Mutating a minibinder against the chromophore lyase CpcT/CpeT

An arginine on a target loop stands out at this site, touched by three helices and two loops of the starting design, a 63-residue minibinder. The target is the chromophore lyase CpcT/CpeT from Oscillatoriophycideae. Every structure and binding outcome here is computed, not measured.

Target sequence: MKNNRLRTGVAIAFLWMATSTSHAVAELVMIEQQVKEVVSHLVGVMDTSAQARANPDSPDVRMTTCTVKLDSVDAGLNPPTSVFLYQEQALSQRLNSPYRQRFLRIAVSENGQSVESRGFKPQNPKTLIGLCNQSDGERVIPSNNLGKAVCSLFLKPVGENYIGQTPENGCPTNYRGAVSITNTIILHKEGMDTLDRGFDAAGNLVWGAKDLPYQFRWVEPQ

Starting binder: MLTDEDIKYVKELYKKSGLDDESLDEMLNVIKGDEDHFKKLIDRAKKKGDEKLIKFFKNFVFF

Folding the sequences together gives this model.
């Protein structure tokens, strides 16, 4: 009787530990798959032309995003499964003069609970205009052009979508009278809704829309 | 397309909106990127009131 109880107890403990370890590995693989899904929601060409047609006061802008590679990688600074993207936004009538350019690093967040999109302001932005029109082999950028990190979004799946948000209290800034930036995005099958807002030190909205996001929709099939 | 008087009108209105002078050049570059569209917005602001153009200045996101 003692031997049966001991063997039964040991077998249950081993099975429980083995299943707990398998769940931790499955969770990591799931979040790494979510990185790939977030990348697939970002890469391509979207615009706000439908929104601008419905509301003439809304801007008609194009957002173009592609994968890039760094010419060297500091392993201490980059998570092993990170993906780098280059993104540019321009008026739909003037695609060769983008008003916003970013690198995005898409990776598992440091706490392991979400996907992080870390934005960087390129060091030499003029050299990058039209980079997404180049072949994959030509989309290699100097690591020193990655530039200054400016803000991170943390994304989680919600149904078939991803919702991304800046940290609580936003990202610090000093731009157009704002000291803090917030951003909320929804990645969905038709495109991206994004709401960027800047707040002063008193918490007043100084730029960005109160409630109407930019409504980007896919221009070309993925 | 946009006259010097149109540009002066935009500069004055931008300051009235309470936005800093450092972002004015960026806004002018946006406006010059689509002069036909912005000419219509400026003409509407002069004739029917500037609230929509001020709202555009505040809502346009460069970040």
């Amino acid at each position: 009787m003692k031997n049966n109880r001991l063997r039964t107890g040991v077998a249950i403990a081993f099975l429980w530990m083995a299943t707990s370890t398998s769940h931790a590995v499955a969770e990591l693989v799931m979040i790494e798959q979510q990185v790939k899904e977030v990348v697939s929601h970002l890469v391509g060409v979207m615009d706000t032309s439908a929104q601008a047609r419905a509301n003439p006061d809304s801007p008609d802008v194009r957002m173009t995003t592609c994968t890039v590679k760094l010419d060297s990688v500091d392993a201490g600074l980059n998570p092993p499964t990170s993906v780098f993207l280059y993104q540019e936004q321009a008026l739909s009538q003037r695609l060769n003069s983008p008003y916003r350019q970013r690198f995005l690093r898409i990776a598992v967040s440091e706490n392991g609970q979400s996907v992080e999109s870390r934005g960087f302001k390129p060091q030499n932005p003029k050299t990058l205009i039209g980079l997404c029109n180049q072949s994959d082999g030509e989309r290699v950028i100097p690591s020193n052009n990655l530039g200054k990190a400016v803000c991170s979004l943390f994304l989680k799946p919600v149904g078939e979508n991803y919702i991304g948000q800046t940290p609580e209290n936003g990202c610090p800034t000093n731009y157009r009278g704002a000291v803090s930036i917030t951003n909320t995005i929804i990645l969905h099958k038709e495109g991206m809704d994004t709401l960027d807002r800047g707040f002063d030190a008193a918490g007043n909205l100084v730029w960005g829309a109160k409630d109407l996001p930019y409504q980007f929709r896919w221009v070309e099939p993925q | 397309m946009l006259t010097d008087e149109d540009i002066k009108y935009v500069k004055e209105l931008y300051k009235k909106s309470g936005l800093d002078d450092e972002s004015l050049d960026e806004m002018l570059n946006v406006i010059k990127g689509d002069e036909d569209h912005f000419k219509k917005l400026i003409d509407r602001a002069k004739k029917k009131g500037d609230e929509k153009l001020i709202k555009f200045f505040k809502n346009f996101v460069f970040f």

Each mutant is built from and compared with the template, the best design so far.

Problem: Does binding get worse or better with F63D?

Solution: Far better, the prediction says. At the binder's tail, Phe63 lay against target Ile181 and Trp207; Asp63 instead forms a salt bridge with target Arg102 and a backbone hydrogen bond with Tyr99. Pairing that positive charge probably outweighs the lost hydrophobic packing. This mutant becomes the template.

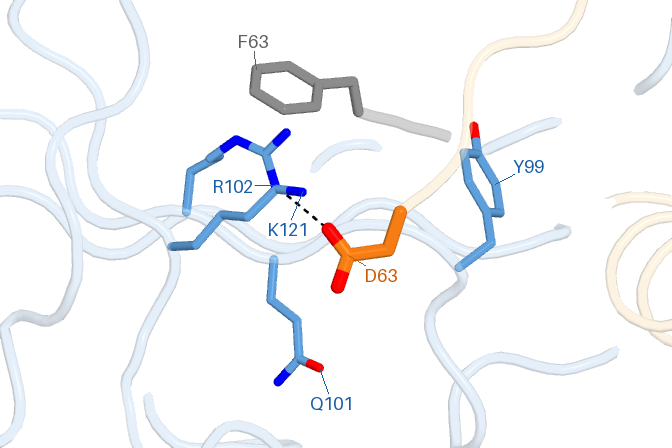
F63D, with the old side chain (gray) overlaid on the new (orange), near target Tyr99 and Arg102 (blue). Only one of the repeated predictions is pictured each time, with dashes for its possible hydrogen bonds; a bond that most other predictions lack is treated as absent in the text.

Problem: Do G33L, R44H and F57D favour or disfavour binding?

Solution: They strongly disfavour predicted binding, and no reliable pose emerges. Mostly neutral histidine would likely lose the salt bridge from binder Arg44, in helix 3, to target Asp57, though any of the three could be responsible.

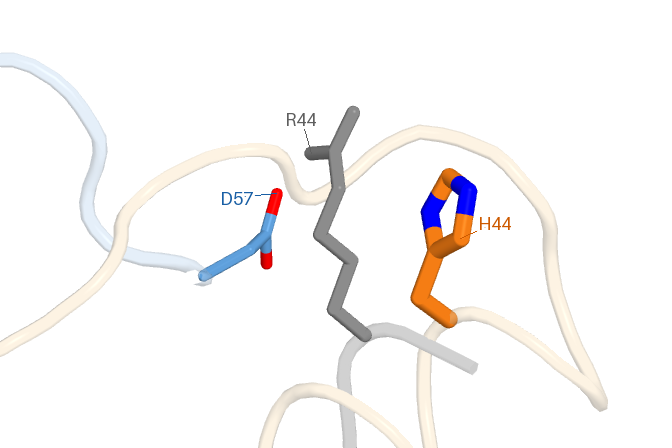
R44H laid onto the template's pose, beside target Asp57.

Problem: Might D20W, G33I and D34T make a weaker binder?

Solution: Yes, a far weaker one is predicted, with no settled placement. Binder loop residues Asp20 and Asp34 touched target Arg176 and Gln93 respectively. Losing an acid beside arginine may hurt, as may added bulk at binder position 33.

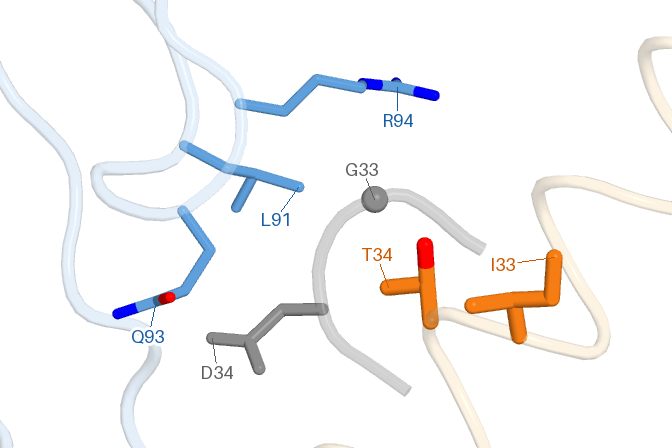
D34T and G33I on the template's pose, near target Leu91, Gln93 and Arg94.

Problem: Is binding worse or better with G33N, K52R and F57L?

Solution: Far worse, as modelled. In helix 4, binder Arg52 and Leu57 preserve the bonds to target Asp57 and Arg176. However, binder Asn33 now leans on target Arg94, which loses its hydrogen bonds to binder Asn29, and binder Arg44 loses its salt bridge. Either loss could matter.

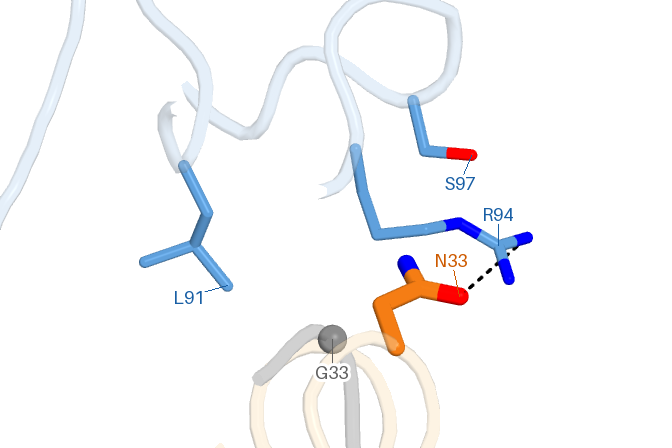
G33N with target Leu91, Arg94 and Ser97.

Problem: Do D20Q, F56S, K58Y and N59V help or hinder binding?

Solution: They greatly hinder modelled binding, leaving the pose uncertain. Serine would probably forfeit the packing of binder Phe56 against target Pro59, while the other helix 4 mutations may disturb contacts with target Gly208 and Ala209.

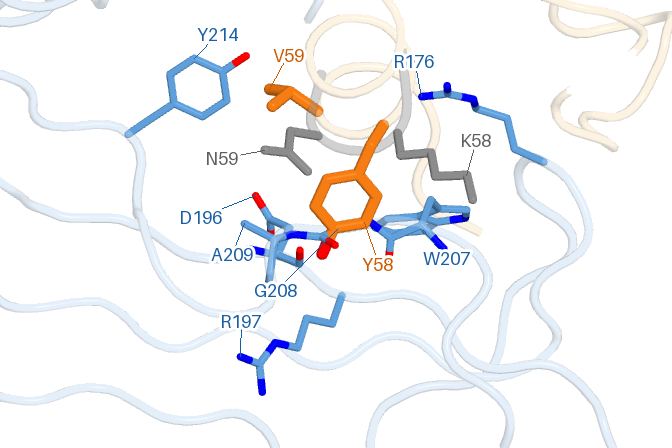
K58Y and N59V on the template's pose, near target Trp207, Gly208 and Ala209.

Problem: Would N29D, D34E, L41Y and D63H weaken the binder?

Solution: Yes, severely, according to the prediction, which cannot place it reliably. Binder Asp63 gives up the charge that paired with target Arg102, and the contacts of binder Asn29, Asp34 and Leu41 are also at risk.

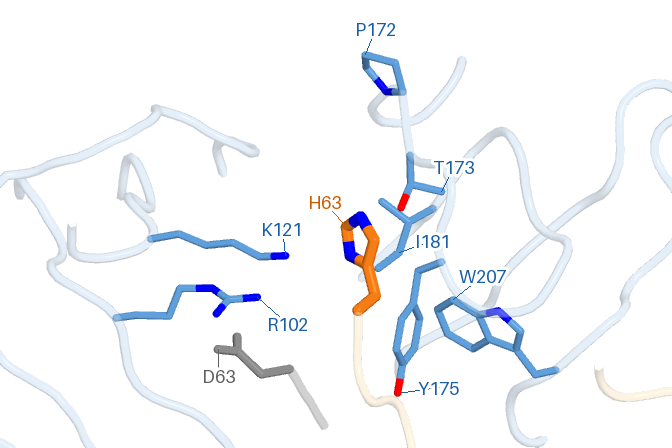
D63H on the template's pose, near target Arg102, Tyr175 and Trp207.

Problem: Does binding worsen or improve with N59L, V61L, F62Y and D63V?

Solution: It is expected to worsen sharply, and no dependable complex appears. Valine cannot replace the salt bridge from binder Asp63 to target Arg102, though the three neighbouring mutations may share the blame.

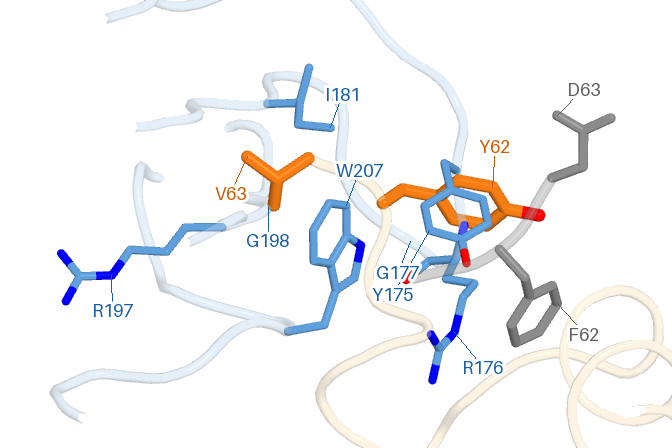
D63V and F62Y on the template's pose, near target Tyr175, Arg176 and Trp207.

Problem: Do E22D, E35P, H37F and V61P favour or disfavour binding?

Solution: They strongly favour predicted binding. In helix 3, binder Phe37 keeps histidine's contacts with target Asp57 and Pro59 and adds Ser58. Binder Pro61 rests on target Tyr99 and Tyr214, whereas valine touched Asp196 and Trp207. Proline suits aromatic faces and may stiffen the tail. Binder positions 22 and 35 make no lasting contact, but no mutation can be credited alone. All four enter the template.

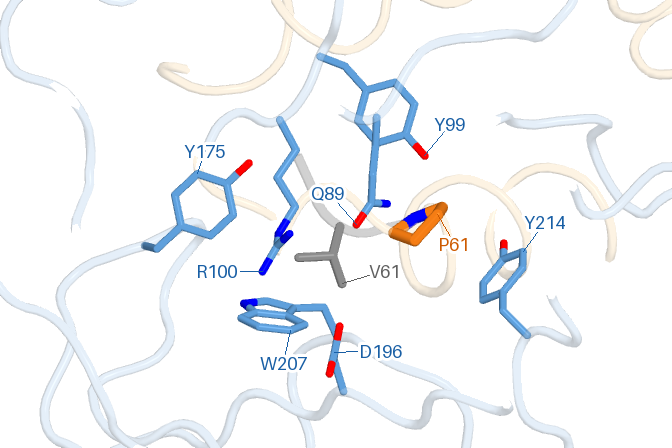
V61P among target Tyr99, Asp196, Trp207 and Tyr214.

Problem: Does G33N alone make a weaker binder?

Solution: Yes, much weaker in the model. Binder Gly33, ending helix 2, only grazed the target. Asparagine presses on target Arg94, and binder Asn29 again loses its hydrogen bonds to that residue. Glycine apparently leaves the room those bonds need.

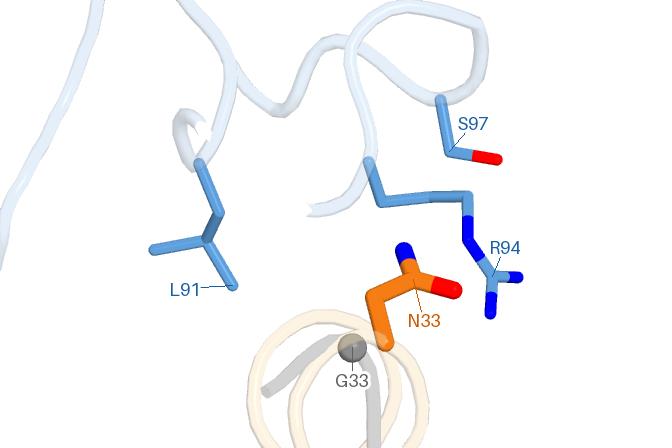
G33N beside target Leu91, Arg94 and Ser97.

Problem: Is binding worse or better with Y14W, K52A, F60I and D63Y?

Solution: Far worse by prediction, with no trustworthy pose. The binder loses the charges of Lys52 and Asp63, which paired with target Asp57 and Arg102. It also loses the Phe60 ring, which nestled among target Pro59, Val61, Leu91 and Tyr99.

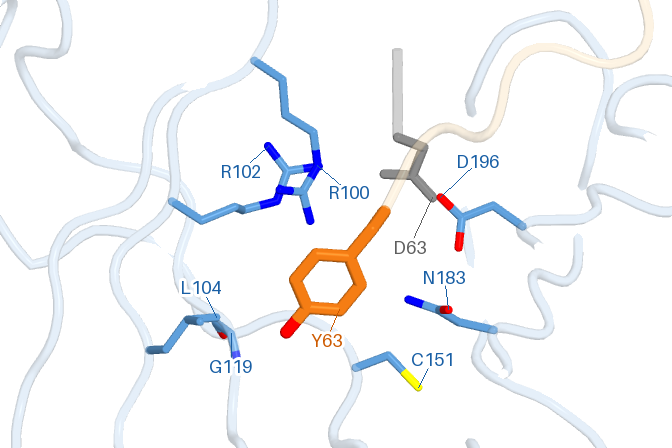
D63Y on the template's pose, near target Arg100, Arg102 and Asp196.

Problem: Do R44K, F60M and D63F help or hinder binding?

Solution: They greatly hinder computed binding, and the arrangement is uncertain. Restoring binder Phe63 removes the acid facing target Arg102, and flexible methionine may fill the hydrophobic patch less well than binder Phe60.

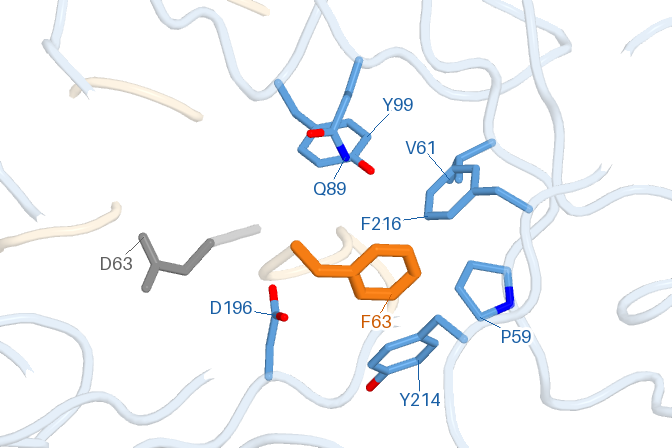
D63F with target Pro59, Tyr99 and Tyr214.

Problem: Might N29E, L41I, F60M and D63F weaken the binder?

Solution: Yes, predicted binding falls steeply, without a clear docking position. The same two tail mutations recur, casting suspicion on them, but replacing binder Asn29 also endangers hydrogen bonding to target Arg94.

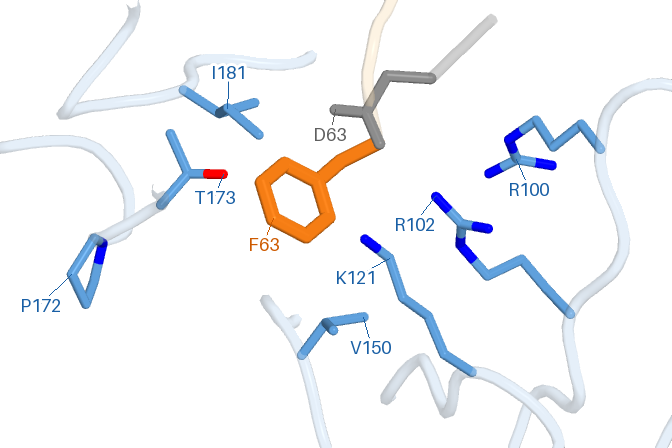
D63F on the template's pose, near target Arg100, Arg102 and Ile181.

Problem: Does binding get worse or better with N59E?

Solution: Most likely neither, going by the prediction. At the end of helix 4, binder Glu59 still touches target Ala209 but lacks asparagine's hydrogen bonds to Ala209 and Tyr214. These seem dispensable, or are offset by a new bond from binder Tyr14 to target Arg176. The template stays.

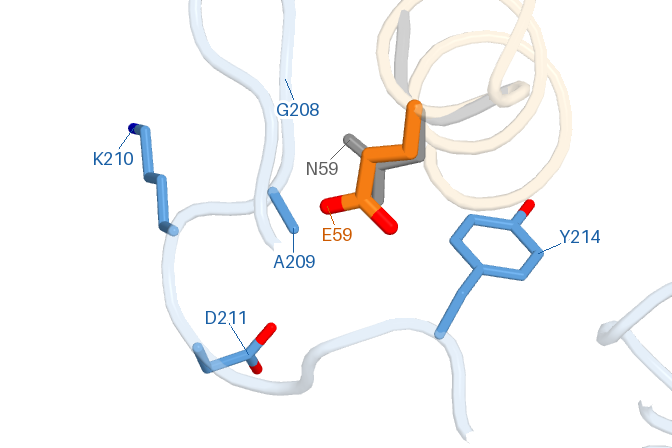
N59E beside target Ala209, Lys210 and Tyr214.

Problem: Do V30E, F37P, F62Y and D63E favour or disfavour binding?

Solution: They heavily disfavour modelled binding, and no convincing pose remains. Binder Glu30 would put a charge against hydrophobic target Leu91, and binder Pro37 removes an aromatic contact and may distort helix 3. Whether the tail tolerates glutamate stays unresolved.

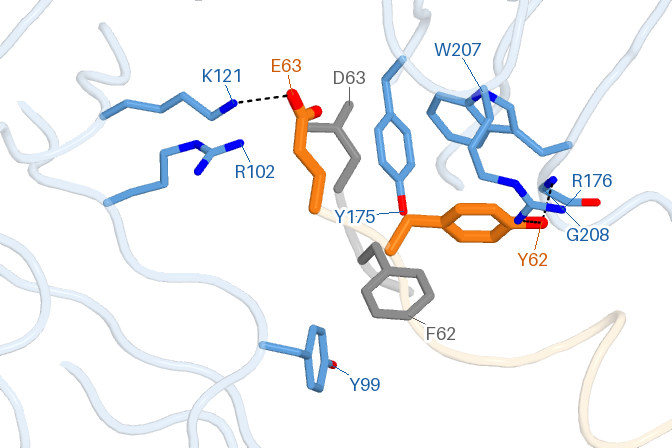
F62Y and D63E with target Tyr99, Arg102, Tyr175 and Arg176.

Problem: Would F60Y, P61I and D63W make a weaker binder?

Solution: Yes, far weaker, as computed. Binder Trp63 reaches target Val150, Cys151, Tyr175 and Ile181 but has no salt bridge to Arg102. Binder Ile61 leaves the two target tyrosines for Asp196 and Trp207, and binder Tyr60 loses target Leu91. The added hydrophobic contact apparently cannot repay these losses.

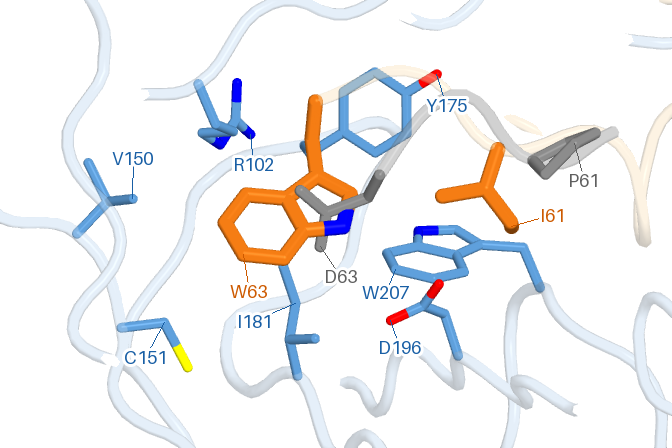
D63W and P61I among target Arg102, Ile181, Asp196 and Trp207.

Problem: Is binding worse or better with S23G, K52R and N59E?

Solution: Better, the model suggests. Binder Gly23 largely gives up serine's contact with target Arg176, whose backbone now hydrogen-bonds to binder Asp22. Binder Arg52 keeps lysine's salt bridge to target Asp57 and adds packing. N59E alone was neutral, so the gain probably involves one or both of the others. All three join the template.

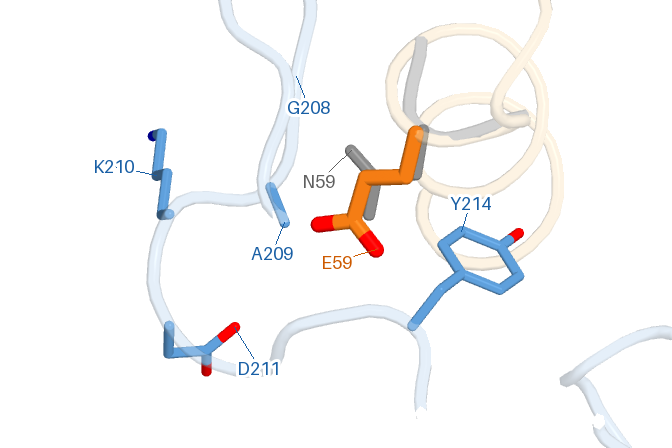
N59E near target Gly208, Ala209 and Lys210.

Problem: Do D22Y, E26V and F38V favour or disfavour binding?

Solution: They strongly disfavour predicted binding. Binder Tyr22 trades the hydrogen bond to target Arg176 for packing on Tyr175. The short valines lose the bond from binder Glu26 to target Tyr175 and the contact of binder Phe38 with target Leu91. Each loss may contribute.

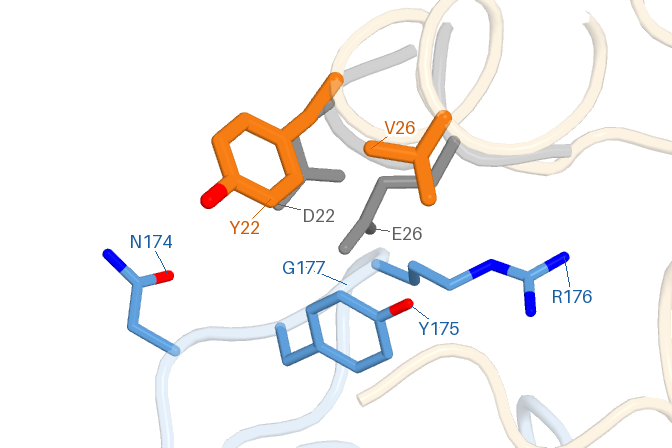
D22Y and E26V beside target Tyr175 and Arg176.

Problem: Does L19A make a weaker binder?

Solution: Yes, a weaker one is predicted. Binder Leu19, in the loop after helix 1, lay against target Val206 and Trp207. Alanine merely brushes target Arg176 and seems too short to reach that hydrophobic pair.

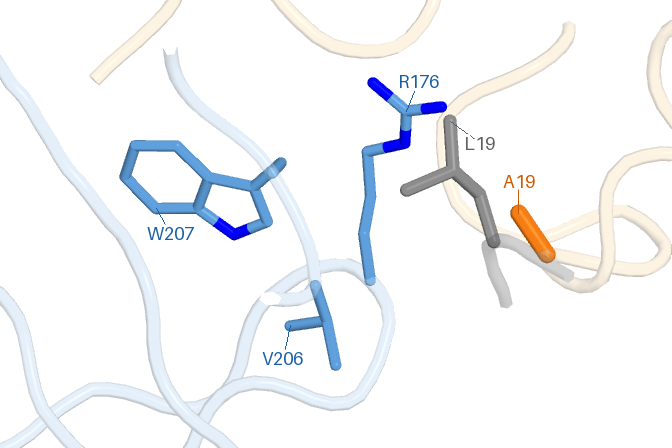
L19A with target Arg176, Val206 and Trp207.

The best design carries E22D, S23G, E35P, H37F, K52R, N59E, V61P and F63D. It has a confidently modelled interface and is predicted to bind far better than the start.

Final binder: MLTDEDIKYVKELYKKSGLDDDGLDEMLNVIKGDPDFFKKLIDRAKKKGDERLIKFFKEFPFD

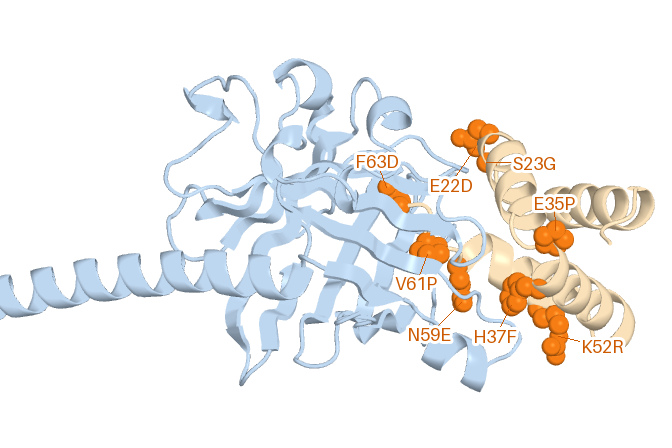
The final complex, with the target pale blue, the binder pale orange and the mutated side chains as orange spheres.

The predictions favour a binder tail with aspartate at 63, pairing with target Arg102, and with Phe60, Pro61 and Phe62 gathered around target Tyr99. They also favour a hydrophobic side chain as long as leucine at binder position 19, and glycine at 33, which seems to let binder Asn29 bond to target Arg94. Single mutations support the choices at 19, 33 and 63; the rest comes from contacts and combined mutations.

On that weaker evidence, the predictions favour binder Phe37, Arg44 and Arg52 around target Asp57, acids at binder 22 and 26 for target Arg176 and Tyr175, and nonpolar residues at binder 30 and 38 against target Leu91. Binder position 59 accepts asparagine or glutamate. They argue against enlarging binder Gly33, trimming Leu19, or trading the terminal aspartate for hydrophobic bulk.